Biochemist: The starting design is an antibody Fv against the head-to-tail stopper.

Target: MERIDVWRGEAETDADGNTVQGPLTLITSFDGLVAPASTPETVSEESSGVTFDHTIYIRSAEPTGILDTDLIGVRGRRVPVDGVVCEWRKHDGTHVGDVVNVKLKEG

Starting design: VH: QVQLLESGAVLARPGTSVKISCKASGFNLTSSIMHWVKQRPGQGLEWIGGNNLKFNRAMYDPKFQGRVTITADTSTSTVFMELSSLRSEDTAVYYCARQGPYPRLYWGQGTLVTVSS VL: DIQMTQSPSSLSASVGDRVTITCKASQDIDDALSWYQQKPEKAPKSLIYYASNLEDGVPSRFSGSGSGTDYTLTISSLQPEDFATYYCLQQFSFPFTFGGGTKVEIK

Predicted starting complex, target first:
Amino acid sequence: MERIDVWRGEAETDADGNTVQGPLTLITSFDGLVAPASTPETVSEESSGVTFDHTIYIRSAEPTGILDTDLIGVRGRRVPVDGVVCEWRKHDGTHVGDVVNVKLKEG
Amino acid sequence: QVQLLESGAVLARPGTSVKISCKASGFNLTSSIMHWVKQRPGQGLEWIGGNNLKFNRAMYDPKFQGRVTITADTSTSTVFMELSSLRSEDTAVYYCARQGPYPRLYWGQGTLVTVSS
Amino acid sequence: DIQMTQSPSSLSASVGDRVTITCKASQDIDDALSWYQQKPEKAPKSLIYYASNLEDGVPSRFSGSGSGTDYTLTISSLQPEDFATYYCLQQFSFPFTFGGGTKVEIK
């Protein structure tokens, strides 16, 4: 189990009138299991590492409230949520936790 | 106007518990992150913990883990800190604070807790 | 845990002097730093947030600068009412940690 930090900014309006996320602040943390999800997605000649898909499993009695627009602090990095946050349910429909995908640079 | 009004001074015996309160006005407590900070007489500031009330999820400094509980009653817009197994070094002023949308805190006036043997 | 080393622990200066107070973090805190003023028997008052933004109602003689691990609070022309103790706070990682404080004495 590793510490999973959640970073979120408040909605702001940019110079063009579009809604954007303002500067981030640390709003909460969870304990999560971090697992590699697949083979390397990206390799760059200018990179000292390889980017991998990782799946973060967070067990909680209630939904975590993590948003697709949050930044996730994990293994000393802050990375965006990759795709959507998925809810786990038991066969009877009881909430088990959330699954959060990220891309981490290894190297 | 954002305001945090803390409960009055407390005198307690070692080994007992204290529960102090912080009444919030001028903002929505149910979506706020609320903190408690300790300051011993003549000393600096020390973060105790906080509770993200939207998720009802608390984080504590390891030094206080197991002795402190931060809760809220949203119907009265009040945050509480309960500190158990009191010691003489728990004599301090305890501030409640609201986390802003950026890295910053807005403070209550403080509650003096005196622990005397 | 992130240690915040604040210096100096105390200083004396004359009215009109430029005063500089520093906080050094044990790791990069990405501007998640704020500065507070505390007068005797009073609650801390927010001066600077997000490293360099001045709180509303705070005199323009106060400013914040720095990045990464090194942050500075500057008072450009010290006034008699600036007698206080000053603290930095990092909000990059739980537990949140304060600097040890700087007591500013005038004359």
């Amino acid at each position: 189990m590793e510490r999973i930090d959640v970073w979120r900014g408040e909605a702001e309006t940019d110079a063009d009138g579009n809604t954007v996320q303002g500067p981030l602040t640390l709003i909460t943390s969870f304990d999560g299991l971090v697992a590699p999800a697949s083979t390397p997605e990206t390799v760059s000649e200018e990179s000292s590492g390889v980017t991998f898909d990782h799946t973060i499993y967070i067990r909680s009695a209630e939904p975590t409230g993590i948003l697709d627009t949050d930044l996730i602090g994990v293994r000393g990095r802050r990375v965006p949520v990759d795709g959507v946050v998925c809810e786990w349910r038991k066969h009877d429909g009881t909430h088990v936790g959330d699954v959060v995908n990220v891309k981490l640079k290894e190297g | 106007q954002v305001q945090l009004l803390e409960s009055g001074a407390v005198l307690a015996r070692p080994g007992t518990s204290v529960k102090i309160s912080c009444k919030a006005s001028g903002f929505n407590l149910t979506s706020s992150i609320m903190h408690w900070v300790k300051q011993r007489p003549g000393q600096g500031l020390e973060w105790i913990g906080g509770n993200n009330l939207k998720f009802n999820r608390a984080m504590y400094d390891p030094k206080f883990q197991g002795r402190v509980t931060i809760t809220a009653d949203t119907s009265t817009s009040t945050v509480f800190m309960e500190l158990s197994s009191l010691r003489s070094e728990d004599t301090a002023v305890y501030y409640c604070a609201r986390q802003g949308p950026y890295p910053r805190l807005y403070w209550g006036q403080g509650t003096l807790v005196t622990v005397s043997s | 845990d992130i240690q915040m080393t604040q210096s100096p622990s105390s200083l004396s200066a004359s009215v009109g002097d430029r005063v500089t107070i520093t906080c050094k973090a044990s790791q990069d805190i990405d501007d998640a730093l704020s500065w507070y003023q505390q007068k005797p028997e009073k609650a801390p008052k927010s001066l600077i947030y997000y490293a360099s933004n001045l709180e509303d109602g705070v005199p323009s003689r106060f400013s914040g600068s720095g990045s990464g691990t090194d942050y500075t609070l500057t008072i450009s022309s010290l006034q008699p009412e600036d007698f206080a103790t000053y603290y930095c706070l990092q909000q990059f990682s739980f537990p949140f940690t304060f600097g040890g404080g700087t007591k500013v004495e005038i004359k």

How does it sit?

Structural biologist: The heavy chain (HC) and light chain (LC), each numbered sequentially, meet the target's strand from T25 to F30. HC loops also reach target E10, E12 and G65, and LC loops reach R3, W7 and R78. All structures and binding outcomes here are computed, not measured.

Biochemist: The first trial swaps Q to M at LC position 91, in CDR-L3.

Structural biologist: Q91 only grazes target W7 and L26. The variant is predicted to bind more weakly than the parent, our running best, and has no reliable pose. Perhaps the amide supports the loop.

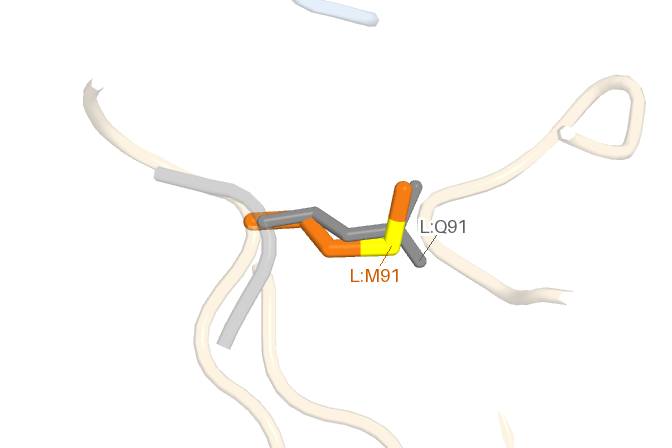
LC Q91M, with no target residue near enough to draw; close-ups show old side chains gray, new ones orange and target residues blue. In every panel, a dashed line is a polar contact in that particular model; some don't hold up in repeat predictions, and the text doesn't count them.

Biochemist: What about P to N at HC 101, F to K at LC 92 and F to D at LC 94?

Structural biologist: P101 rests on target E10, F92 on W7, and F94 on L26, T28 and S29, with a backbone hydrogen bond to R3. Computed binding drops sharply, leaving no trustworthy pose. Replacing two packed rings with charges is a plausible cause, though no swap is isolated.

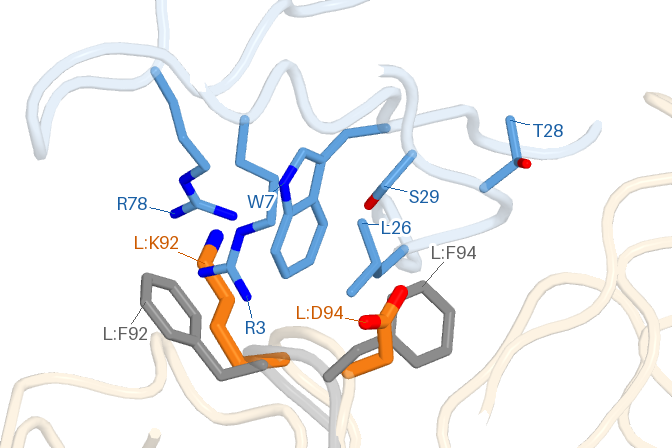
LC F94D and F92K overlaid on the parent's pose, near target R3, W7 and L26.

Biochemist: And F to N at HC 55, S to N at LC 93 and F to V at LC 94?

Structural biologist: F55 lies against target T64 and G65, S93 hydrogen-bonds to R3, and F94 covers L26, T28 and S29. The modelled interface deteriorates badly. The pose is uncertain, but lost aromatic packing may contribute.

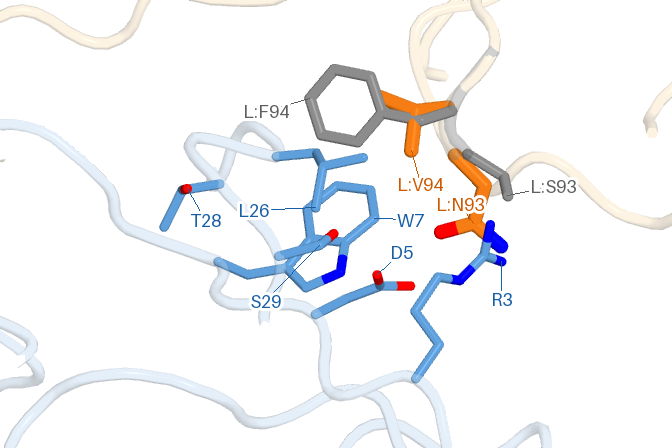
LC F94V and S93N overlaid on the parent's pose, near target R3, L26 and T28.

Biochemist: F to V at LC 92 alone?

Structural biologist: That ring packs against target W7. Predicted affinity is lower, with no dependable pose. Valine is probably too short to cover the indole.

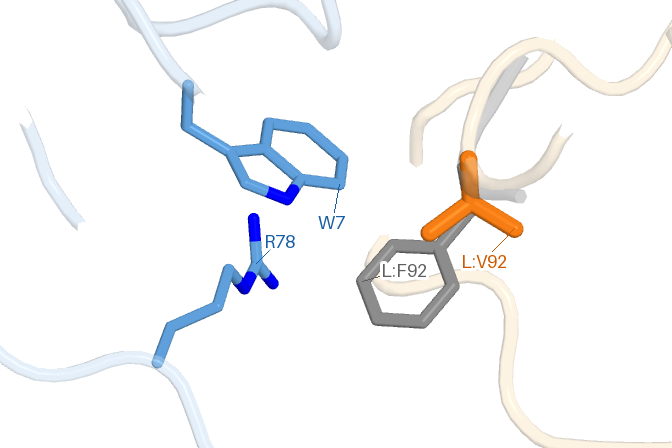
LC F92V with target W7 and R78.

Biochemist: S to W at LC 93?

Structural biologist: The serine hydrogen-bonds to target R3. This swap is expected to reduce affinity greatly. No pose is convincing, but tryptophan may simply be too bulky here.

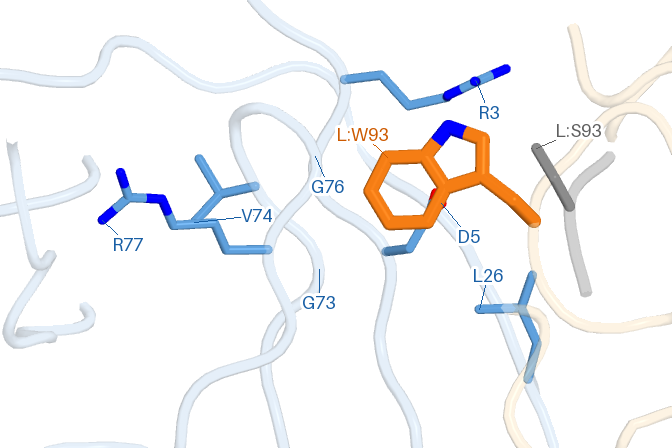
LC S93W with target R3, D5 and L26.

Biochemist: Y to Q at HC 102, in CDR-H3?

Structural biologist: Y102 hydrogen-bonds to target E12 and leans on P23. The modelled interface improves, making this the parent. Glutamine keeps the E12 bond without the P23 packing. HC F55 gains target I27 and T28, while HC Q99 loses its bonds to T25 and L26, and LC D30 its packing on R78. The smaller residue may let the binder settle differently.

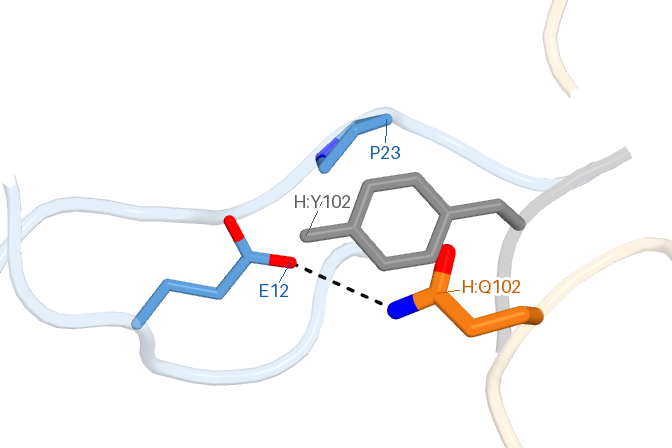
HC Y102Q with target E12 and P23.

Biochemist: F to L at HC 55, in CDR-H2?

Structural biologist: F55 now touches target I27, T28, T64 and G65. Computed binding goes up, and leucine is carried forward. It touches only T28 and G65, so the contacts don't explain the gain; its shape may fit more comfortably.

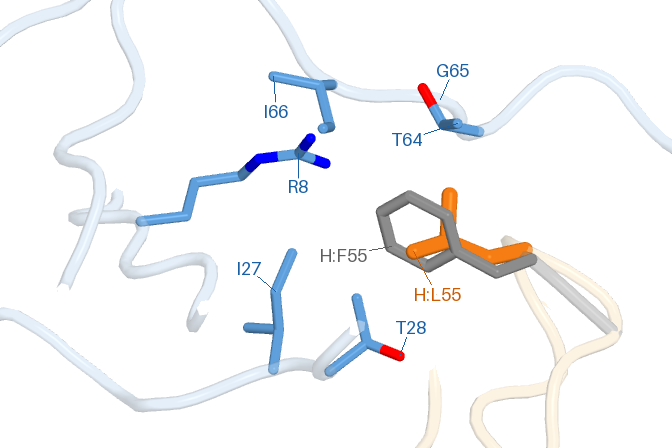
HC F55L with target I27, T28, T64 and G65.

Biochemist: R to N at HC 57?

Structural biologist: R57 hydrogen-bonds to target T28 and the S29 backbone, and packs against F30. Predicted affinity is about the same, so the parent stays. Asparagine makes all those contacts, suggesting the charge is dispensable.

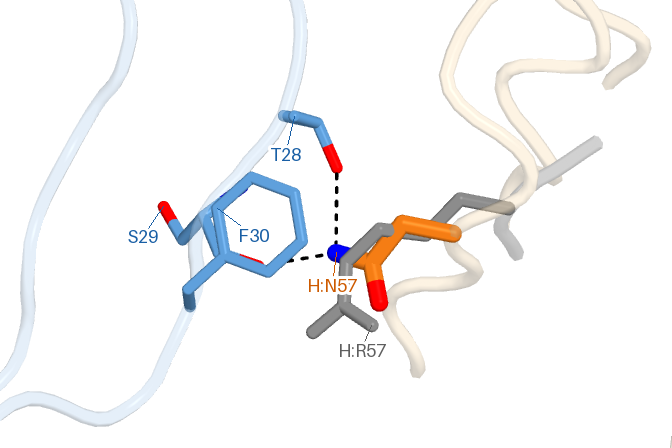
HC R57N with target T28, S29 and F30.

Biochemist: P to K at HC 101?

Structural biologist: Proline rests on target E10, and its backbone hydrogen-bonds to T25. Computed binding hardly moves, and proline stays. Lysine preserves both contacts, so the ring seems unnecessary for them.

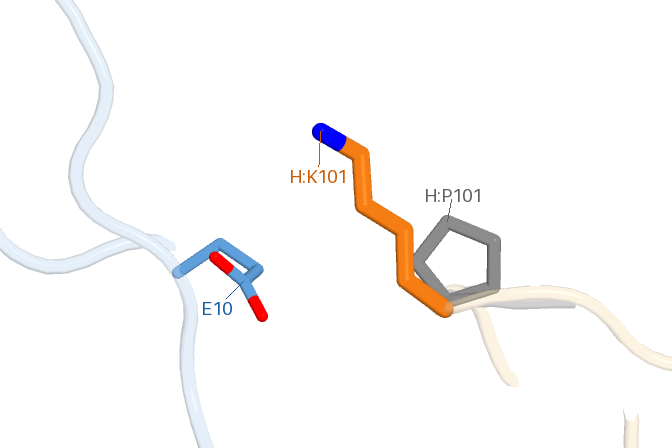
HC P101K with target E10.

Biochemist: Now R to N at HC 57, with A to N at LC 32 and F to Y at LC 92?

Structural biologist: R57 holds target T28, S29 and F30, A32 has no steady contact, and F92 meets W7. This design is predicted to bind more tightly and becomes the parent. N57 keeps arginine's contacts, and both N32 and Y92 pack against W7. HC L55 trades target T28 for I27 and F30, and HC P103 gains T25. Since N57 alone was neutral, fuller coverage of W7 may be the reason, though neither LC swap is isolated.

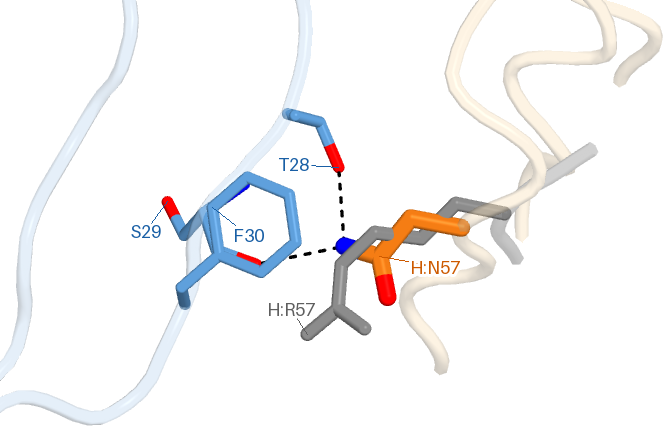
HC R57N with target T28, S29 and F30.

Biochemist: N to M at HC 52, P to R at HC 101 and Q to L at LC 91?

Structural biologist: N52 hydrogen-bonds to the target's I27 backbone, P101 contacts E10 and T25, and Q91 brushes W7 and L26. Predicted affinity is far lower, and the pose is unresolved. Methionine cannot replace asparagine's hydrogen bond, which is one possible cause.

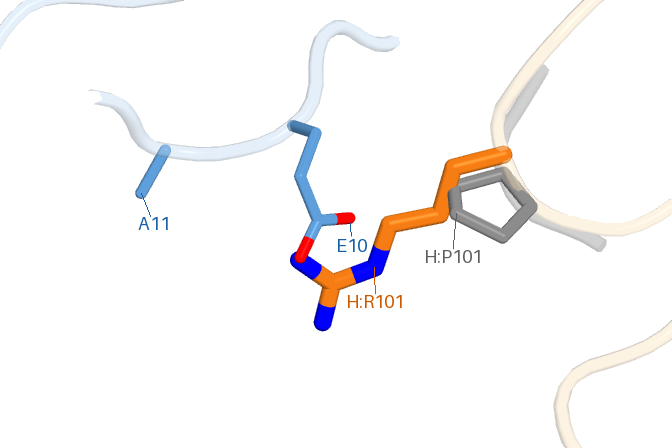
HC P101R overlaid on the parent's pose, near target E10 and A11.

Biochemist: N to A at HC 52, P to D at HC 103 and S to L at LC 93?

Structural biologist: N52 has that I27 bond, P103 sits on target T25, and S93 now just skims R3 and L26. Computed binding goes down steeply, without a credible pose. Losing the N52 amide is again a suspect, as is extra bulk at LC 93.

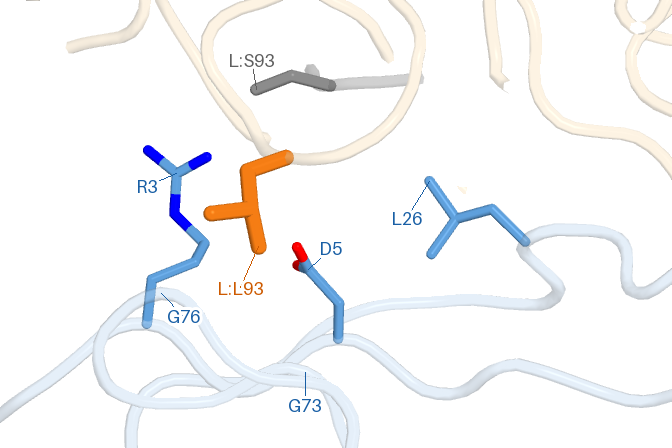
LC S93L with target R3, D5 and L26.

Biochemist: N to D at HC 56?

Structural biologist: N56 has no lasting target contact. The modelled interface scores much as before, and the parent stands. Aspartate makes no steady contact either, which probably explains the tolerance.

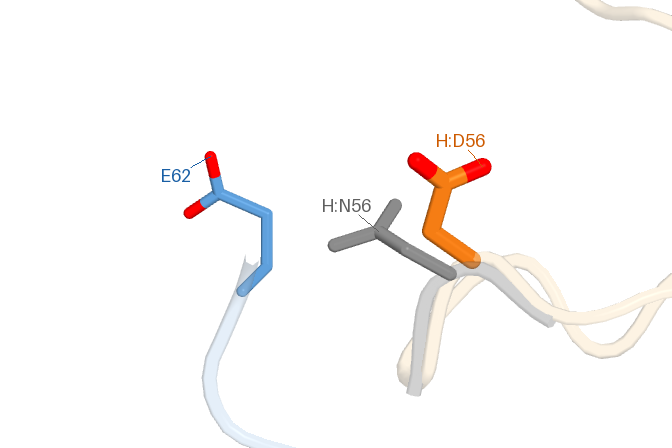
HC N56D with target E62.

Biochemist: L to M at HC 55, N to M at HC 57 and Y to K at LC 92?

Structural biologist: L55 packs against target I27, F30, T64 and G65; N57 bonds to T28 and S29 and touches F30; Y92 meets W7. The trio is expected to reduce affinity. M55 spreads further and K92 still reaches W7, but M57 retains only F30, and LC F96 loses target L26. The missing hydrogen bonds or aromatic ring may outweigh the added packing.

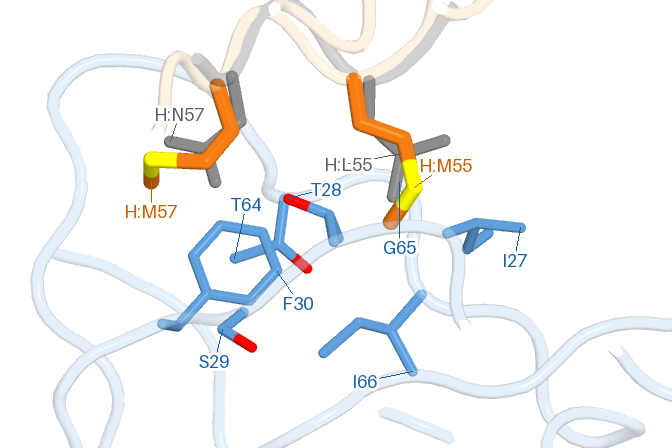
HC L55M and N57M with target I27 to F30 and T64 to I66.

Biochemist: Within HC, K to F at 54, Q to R at 99 and P to F at 101?

Structural biologist: K54 sits near the like-charged target R8, Q99 scarcely reaches T25, and P101 contacts E10 and T25. The modelled interface deteriorates greatly. Yet F54 packs against R8, R99 bonds to T25 and the L26 backbone, and F101 adds I27 packing and a backbone bond to E10. These contacts don't explain the loss; the pose shifts, perhaps to accommodate the bulk.

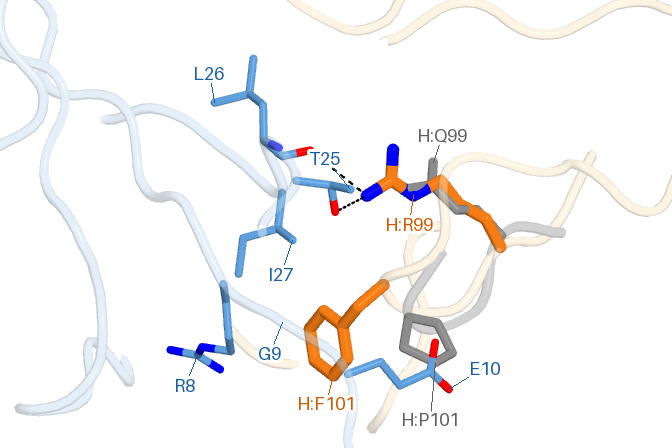
HC P101F and Q99R with target E10, T25, L26 and I27.

Biochemist: P to K at HC 101, on the current parent?

Structural biologist: Proline still contacts target E10 and T25. Predicted affinity is essentially unchanged, so proline remains. Lysine forms a salt bridge with E10 but lacks the T25 backbone bond, and these may offset each other.

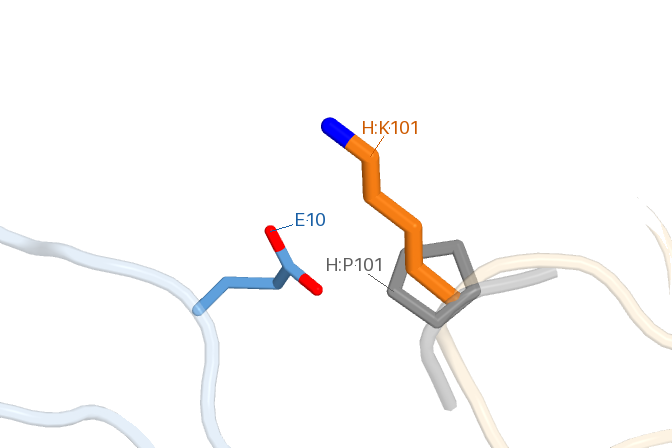
HC P101K with target E10.

Biochemist: L to T at HC 55?

Structural biologist: Leucine spans target I27, F30, T64 and G65. The variant is predicted to bind far more weakly. Threonine keeps only T64 and G65, and HC P103 loses target T25. It is probably too short and polar for the I27 and F30 patch.

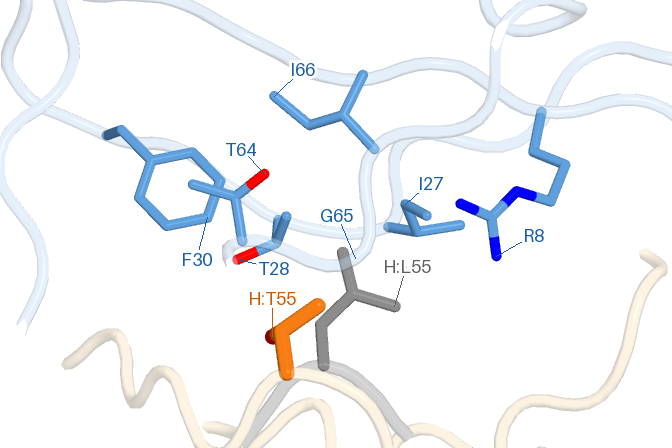
HC L55T with target I27, F30, T64 and G65.

Biochemist: Which design is best overall?

Structural biologist: The one with HC L55, N57 and Q102 and LC N32 and Y92. Its predicted affinity is far higher than the start's, and its modelled interface is moderately confident.

Final design: VH: QVQLLESGAVLARPGTSVKISCKASGFNLTSSIMHWVKQRPGQGLEWIGGNNLKLNNAMYDPKFQGRVTITADTSTSTVFMELSSLRSEDTAVYYCARQGPQPRLYWGQGTLVTVSS VL: DIQMTQSPSSLSASVGDRVTITCKASQDIDDNLSWYQQKPEKAPKSLIYYASNLEDGVPSRFSGSGSGTDYTLTISSLQPEDFATYYCLQQYSFPFTFGGGTKVEIK

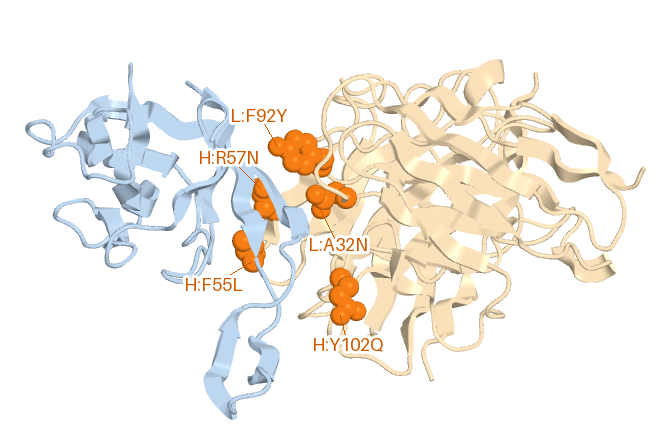
The final complex, target pale blue and binder pale orange, with side chains changed from the start as orange spheres.

Biochemist: What does this target want from a binder?

Structural biologist: The predictions favor leucine at HC 55 against target I27 and F30, a hydrogen-bonding side chain at HC 57 for T28 and S29, and glutamine over tyrosine at HC 102. Target W7 appears to want an aromatic at LC 92, possibly helped by LC N32.

They also favor keeping HC N52 on the I27 backbone and LC F94 over L26, T28 and S29, though those were only changed in combinations. Avoid threonine at HC 55, methionine at LC 91, valine at LC 92, bulk at LC 93, and several large residues together in the HC loops. Adding charge at HC 56 or 101 brings no predicted gain.